Nanobody variants against acyl carrier protein

The target was a bacterial acyl carrier protein: METLDIIKDILNDKLDIEPEKVTEETTFEDLEIDSLDQVELICELEDRLGIDFGEPEDLKTVGDVIAYTATLK

The starting nanobody, numbered sequentially along its chain, was: DVQLVESGGGLVQPGGSLRLSCAASGFTISETGMGWFRQAPGKEREFIGSILGYSGATFYAVSEKGRFTISRDNSKNTLYLQMNSLRPEDTAVYYCAAVDYSFDGEYAYWGQGTLVTVSS

Here is the predicted structure of the unmutated complex.
């Protein structure tokens, strides 16, 4: 399952966001999700990918999250 | 079609500096996560550092200890690796790579590599 698809699943399952609205260009501001929602996304993504995100800074879009996971692999 | 072409490699003395370039075509680097890797003969490919596309944030392998700097020139669609205080251990083929967001979020596109030799 691709990382983008996993992010779409988490956003849909946890936050009821339509997967069709989400691309790598989508900002978290566009999705109107708050800092708690972002933490939930990161925690679930960590579990599904089996990685430790640490405390990444300056992640503004879905694409930035994906590129950051590529860095950790 | 995506293409990455590294250049700027060569022979340099220990303690010297070298700047590598990675000319990208087929995509916009300011929107794409990219990274630098190297592979010495008989060793596994080693991560050097990366730059996130939209934010432009950079991350480096701990082993580099501030000797290498990643930057980009979005008007030339080119990624750079500035290498300072070079050591013989830095001898390797250096590769740039780009993330494919639609594939699996991994480095899917790679250049041919450019050889850096650090020797007196």
């Amino acid at each position: 399952m691709e990382t983008l698809d996993i992010i779409k699943d988490i956003l849909n399952d946890k936050l009821d966001i339509e997967p069709e609205k989400v691309t790598e260009e989508t900002t978290f501001e566009d999705l109107e999700i708050d800092s708690l929602d972002q933490v939930e996304l990161i925690c679930e993504l960590e579990d599904r990918l089996g990685i430790d995100f640490g405390e990444p800074e300056d992640l503004k879009t879905v694409g930035d999250v994906i590129a950051y996971t590529a860095t950790l692999k | 079609d995506v293409q990455l072409v590294e250049s700027g490699g060569g022979l340099v003395q220990p303690g010297g500096s070298l700047r590598l370039s990675c000319a990208a075509s087929g995509f916009t680097i300011s929107e794409t996560g990219m990274g630098w890797f190297r592979q010495a003969p008989g060793k596994e490919r080693e991560f050097i550092g990366s730059i996130l596309g939209y934010s432009g944030a950079t991350f480096y392998a701990v082993s580099e200890k501030g000797r290498f700097t990643i930057s980009r020139d979005n008007s030339k669609n080119t990624l750079y690796l500035q290498m300072n205080s070079l050591r013989p251990e830095d001898t390797a083929v250096y590769y740039c790579a780009a993330v494919d967001y639609s594939f699996d979020g991994e480095y899917a596109y790679w250049g041919q590599g450019t050889l850096v030799t650090v020797s007196s």

Every structure and binding effect described here was predicted by computer, and none was measured.

Consider Y54->M, in the binder's CDR2 loop. The tyrosine lay against target E25 and T61, and its backbone hydrogen-bonded to target D64. Relative to the starting design, predicted affinity was neither raised nor lowered, so the start remained the running best. Methionine kept T61 and the backbone bond but let go of E25, suggesting that this contact mattered little here.

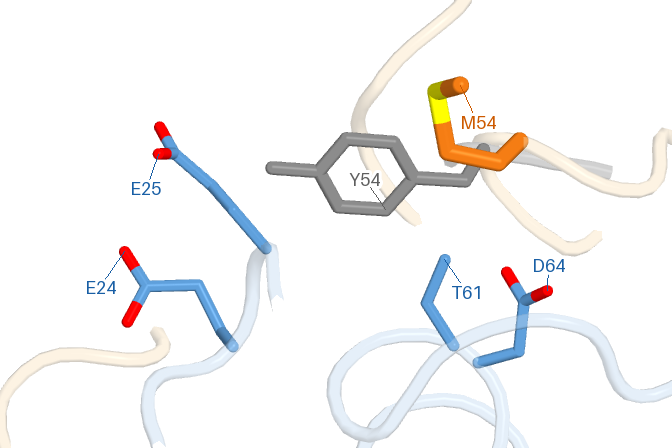
Y54->M, with the old side chain gray, the new one orange, and target E24, E25, T61 and D64 blue. Dashes in these pictures mark polar contacts in a single prediction; a bond that most other predictions lack is treated as absent in the text.

Y54->S replaced the same ring, beside target E25 and T61, with a small polar group. What this did to predicted binding was leave it about as it was. Serine held only the backbone bond to target D64, while binder Y107 gained contact with target T71. In this setting, the ring appeared dispensable.

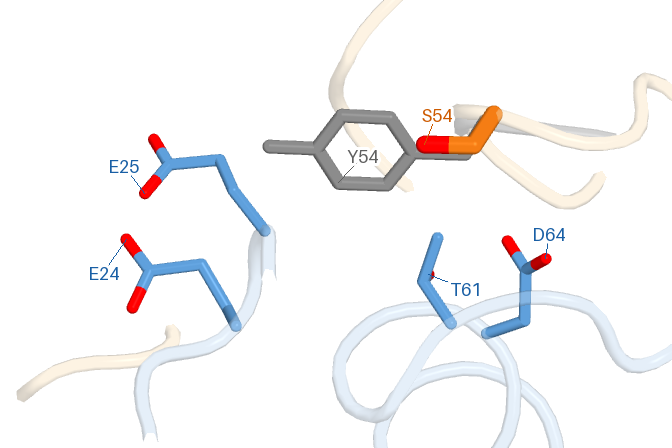
Y54->S beside target E24, E25, T61 and D64.

F103->R changed a CDR3 residue that only grazed target E2. In this mutant, the modelled bond with the target was about as strong as in the running best. Despite its opposite charge, arginine also just grazed E2. Binder D104 gained hydrogen bonds to target E2 and T3 but came near E2's negative charge, effects that may have cancelled.

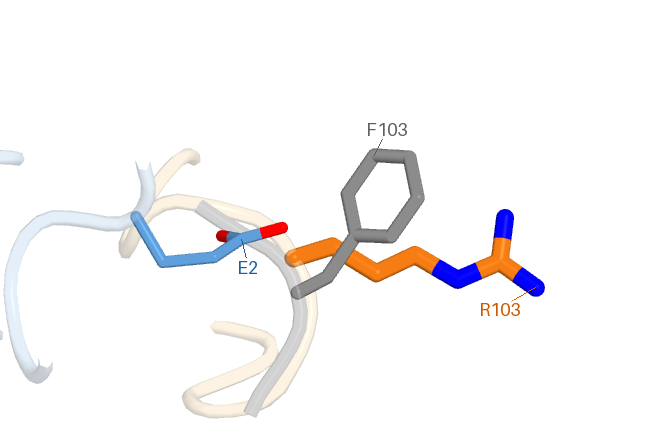
F103->R beside target E2.

Let's talk about E106->H, in CDR3, where the glutamate rested against target K73 and formed a salt bridge with it. The mutation didn't appreciably change predicted binding. Histidine still touched K73, but the bridge was gone, as was the backbone hydrogen bond from binder D104 to target T3. Water competes for surface charges, which may be why the bridge was worth little.

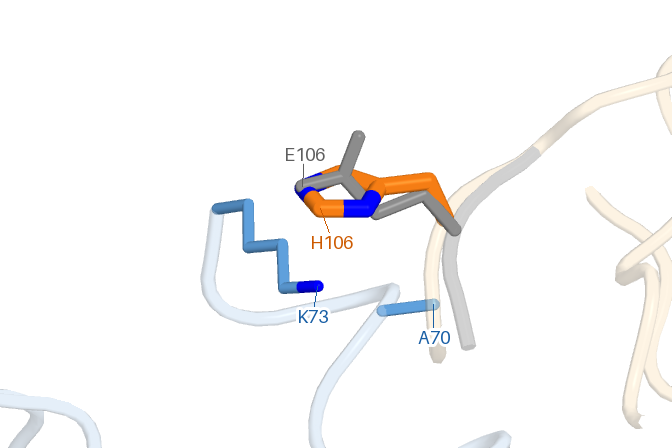
E106->H beside target A70 and K73.

Y101->K replaced a CDR3 tyrosine nestled against target E24, G63 and I66, where a loop lies beside a helix. With this mutation, the modelled complex seemed more loosely bound. The mutant could not be placed reliably, so its contacts were unknown. A flexible, charged chain was probably a poor substitute for a broad ring over glycine and isoleucine.

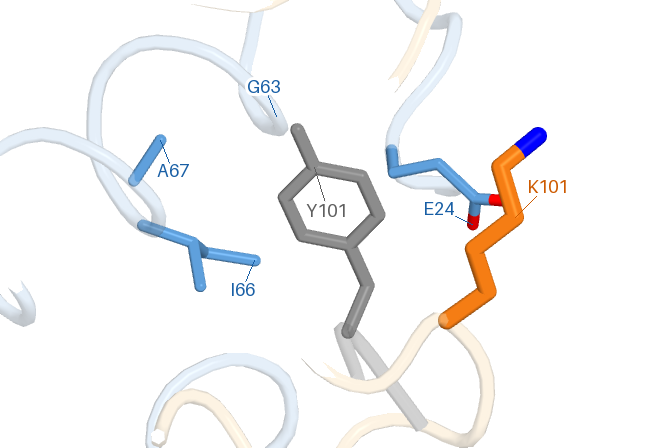
Y101->K laid onto the earlier design's pose, with target E24, G63, I66 and A67.

S50->Y enlarged a CDR2 serine that hydrogen-bonded to T71 on the target's helix. The mutation was predicted to be unfavorable for binding, and no dependable arrangement of the complex emerged. Tyrosine also carries a hydroxyl, but much farther from the backbone, and its ring may have crowded the helix.

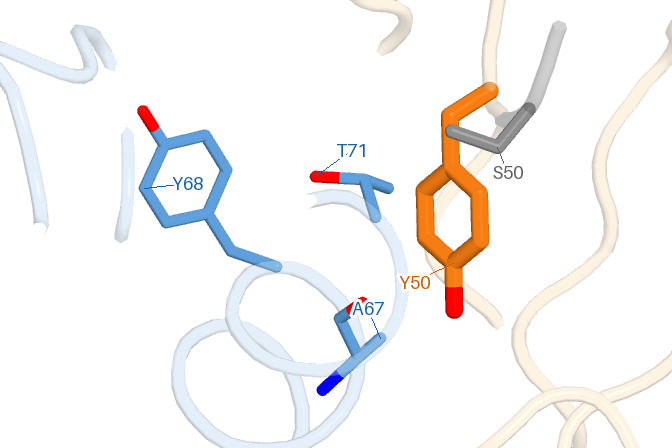
S50->Y beside target A67, Y68 and T71.

Consider L52->H, at a CDR2 leucine that sat against target D64, A67 and Y68 on one face of that helix. Relative to the running best, predicted affinity was greatly lowered, and the binder's position became uncertain. Alanine and a tyrosine ring offer a nonpolar surface, which likely suited leucine much better than a flat, polar histidine.

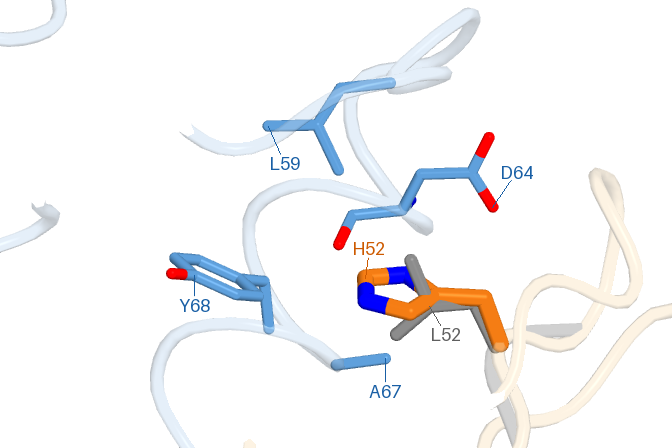
L52->H laid onto the earlier design's pose, with target L59, D64, A67 and Y68.

S102->G removed a CDR3 side chain that brushed target E2. Its computed effect was to leave binding essentially as it was. Glycine made the same faint contact, suggesting that the serine hydroxyl had contributed little.

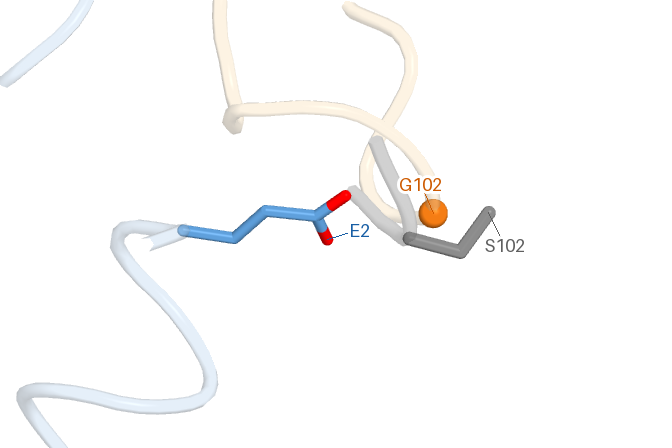
S102->G beside target E2.

I29->V/A57->G trimmed two binder residues. I29, in CDR1, had no consistent contact with the target, and A57, in CDR2, only skimmed target D58. In this mutant, the predicted bond with the target was stronger than in the running best, and both mutations were carried forward. V29 and G57 behaved like the residues they replaced, so the contacts did not explain the gain, and neither could be credited alone.

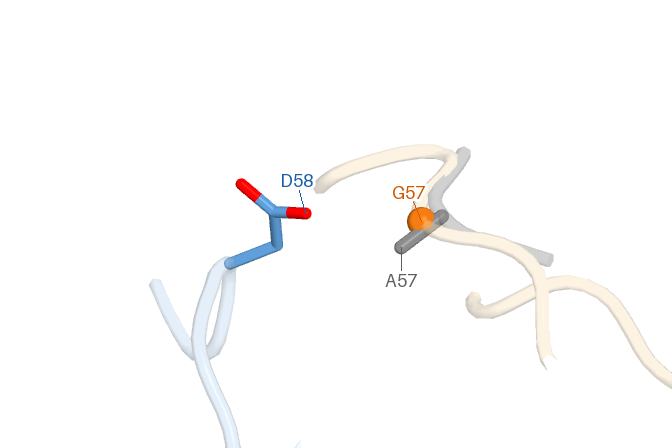
A57->G beside target D58.

Let's talk about S102->H, again at the CDR3 serine that brushed target E2. It was predicted to help binding and joined the running best. Histidine reached target L4 and E24 as well as E2, though all only lightly. Its ring may have filled space that serine and glycine left empty.

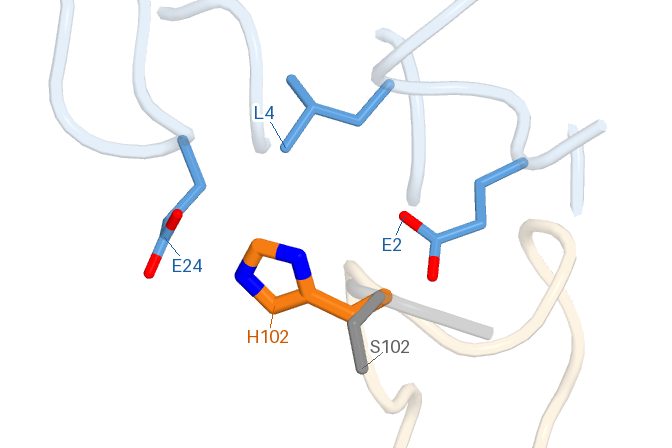
S102->H beside target E2, L4 and E24.

Y101->R swapped out the binder tyrosine covering target E24, G63 and I66. With it, the modelled complex seemed far more loosely bound, and had no trustworthy geometry. Arginine and lysine could both in principle pair with E24, yet both lost ground. The site apparently valued an uncharged aromatic surface above an opposite charge.

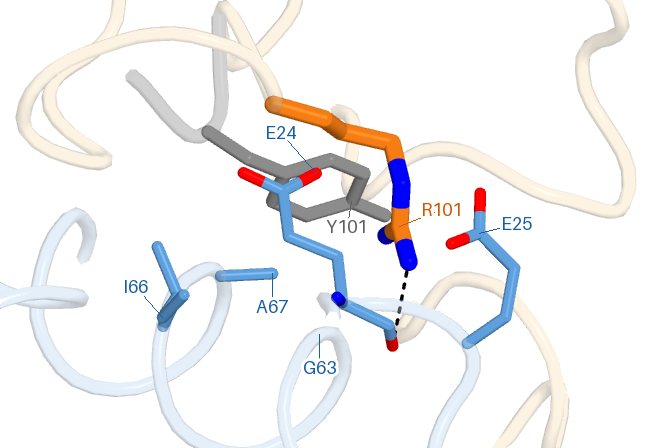
Y101->R beside target E24, E25, G63, I66 and A67.

F103->G removed a CDR3 ring that by now had no lasting contact with the target. The mutation was computed to be favorable for binding and was kept. G103 formed a backbone-to-backbone hydrogen bond with target T3, and the backbone of binder G105 gained bonds to T3 and to the backbone of target A70. Glycine allows turns that other residues resist, which probably let the loop settle closer.

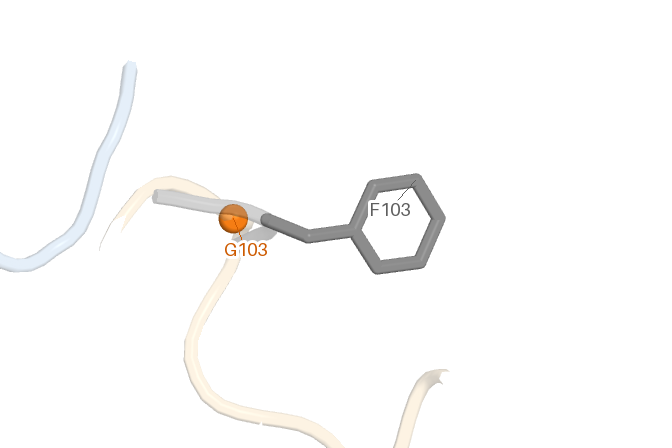
F103->G, with no target residue close enough to be drawn.

Y54->A shortened the CDR2 tyrosine, which now spread across target E24, E25, T61 and G63 while its backbone bonded to D64. Relative to the running best, expected affinity was lowered. Alanine retained only the backbone bond. Binder V99 gained contact with target A67, but binder G103 and G105 lost their bonds to target T3. Since serine had been tolerated earlier, the ring may have become more important as its contacts widened.

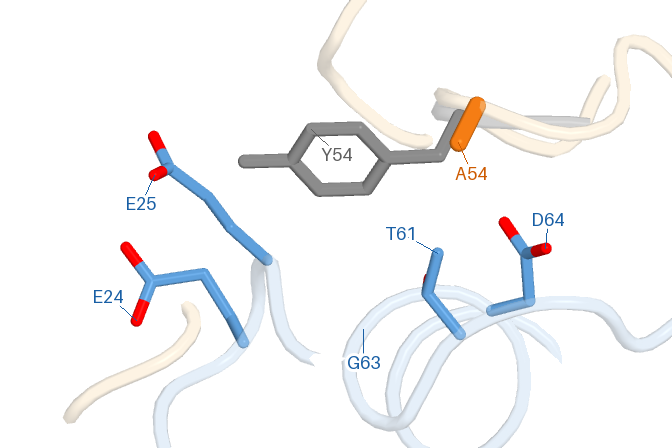
Y54->A beside target E24, E25, T61, G63 and D64.

H102->Y replaced the CDR3 histidine, which at this stage hydrogen-bonded to target E24. What it did to predicted binding was weaken it. Tyrosine also bonded to E24 and pressed against both it and target L4, so the contacts did not account for the loss. One possibility is that the larger ring strained the loop.

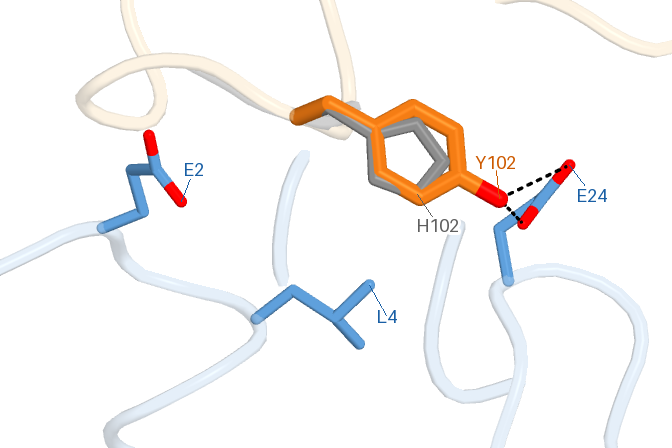
H102->Y beside target E2, L4 and E24.

G105->A added a methyl group to a CDR3 glycine whose backbone bonded to target T3 and A70. In this mutant, the computed bond with the target was stronger, making it the new running best. Alanine traded those hydrogen bonds for close contact with target T3 and T69. Binder D104 also lost its backbone bond to T3, and binder E106 no longer leaned on target K73. A snug methyl and a stiffer loop plausibly outweighed these losses.

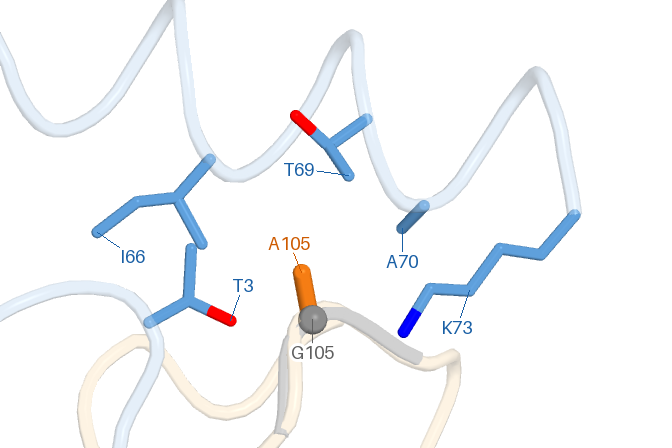
G105->A beside target T3, I66, T69, A70 and K73.

Let's talk about G103->N, at the binder glycine that bonded backbone to backbone with target T3. It hurt predicted binding. Asparagine made no stable contact, although binder D104 gained a hydrogen bond to T3 and a salt bridge with target K73. Like phenylalanine and arginine, it lacked glycine's bond to T3, suggesting that this loop shape worked best with no side chain here.

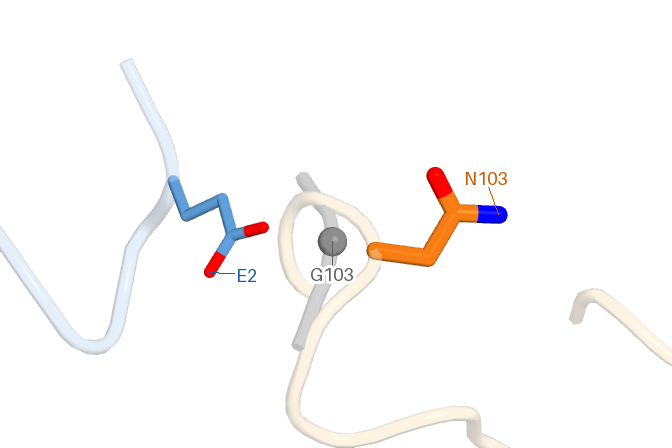
G103->N beside target E2.

G53->N gave a side chain to a CDR2 glycine in faint contact with target D64. With this mutation, the modelled complex seemed much more loosely bound, and its arrangement could not be pinned down. Binder L52, Y54 and S55 had all engaged D64, so added bulk among them may have distorted a closely fitting turn.

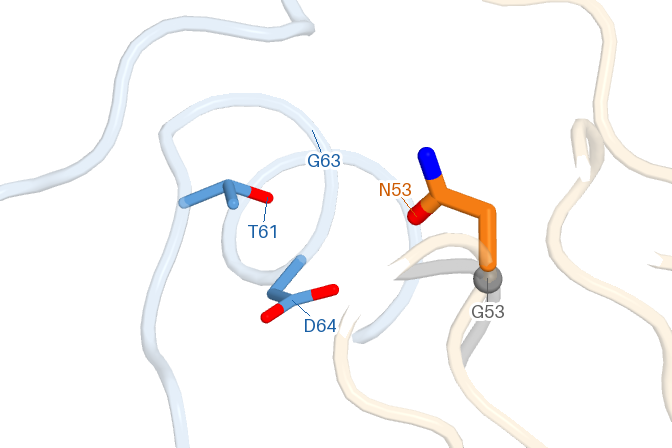
G53->N beside target T61, G63 and D64.

G33->L/S55->I introduced two bulky hydrophobic residues. G33, in CDR1, had grazed target A67. S55, in CDR2, had touched target D58 and K60, hydrogen-bonded to the backbone of D58, and used its own backbone to bond to target D64. The pair was predicted to be highly unfavorable for binding and gave no reliable placement. Leucine may have crowded the helix, and isoleucine lacks serine's hydroxyl, but their effects could not be separated.

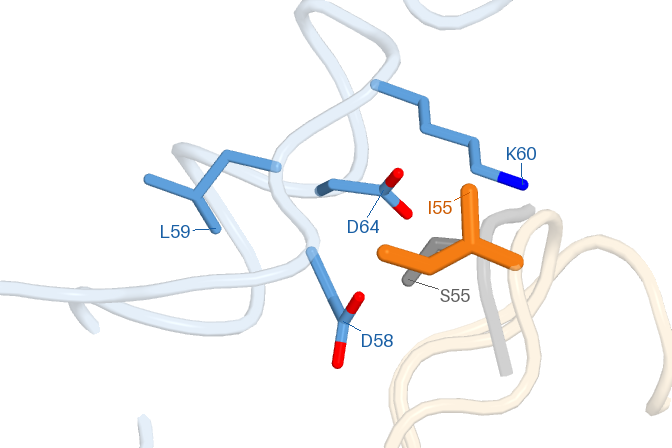
S55->I laid onto the earlier design's pose, with target D58, L59, K60 and D64.

Consider Y54->F, which took the hydroxyl off the binder ring lying across target E24, E25, T61 and G63. Predicted affinity was about the same, and the running best kept its tyrosine. Phenylalanine preserved all those contacts and the backbone bond to target D64, implying that the ring mattered more than the hydroxyl.

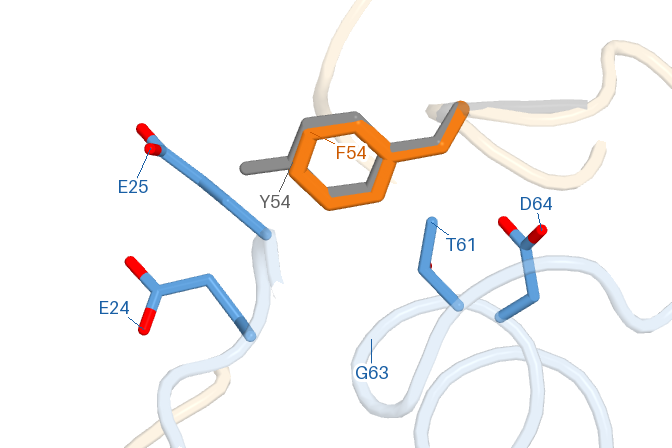
Y54->F beside target E24, E25, T61, G63 and D64.

The best design overall carried I29->V/A57->G/S102->H/F103->G/G105->A and was predicted to bind far better than the start, with a confidently modelled interface. Its sequence was: DVQLVESGGGLVQPGGSLRLSCAASGFTVSETGMGWFRQAPGKEREFIGSILGYSGGTFYAVSEKGRFTISRDNSKNTLYLQMNSLRPEDTAVYYCAAVDYHGDAEYAYWGQGTLVTVSS

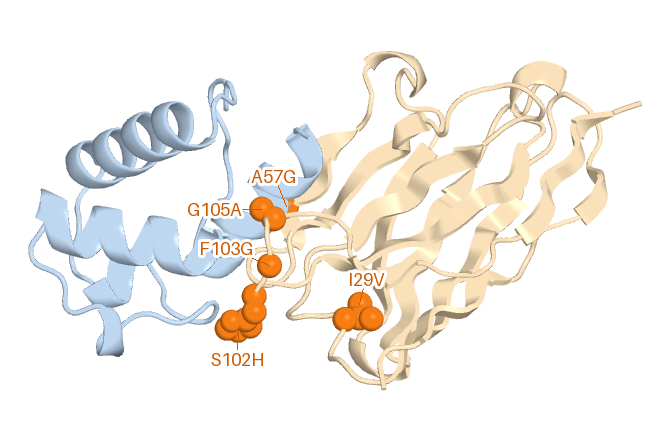
The whole final complex, with the target pale blue, the binder pale orange, and side chains that differ from the start as orange spheres.

The predictions favored a binder that covered the target's helix from G63 to T71 with nonpolar and aromatic side chains. Binder L52 and Y101 were the clearest cases, with F47, F59, V99 and Y107 also lining the helix, though these went untested. In the later designs, an aromatic ring suited binder position 54. Small residues suited much of the rest of CDR2, with glycine at 53 and with S50 and S55 hydrogen-bonding to target T71 and D58.

In CDR3, the predictions favored histidine at 102 to reach target E24, glycine at 103 to meet the backbone of target T3, and alanine at 105 to fit against target T3 and T69. They argued against positive charge at binder position 101, a polar ring at 52, and added bulk at 50, 53 or 103. Salt bridges to target K73 brought no evident reward: on this acidic protein, a close fit appeared to count for more than pairing charges.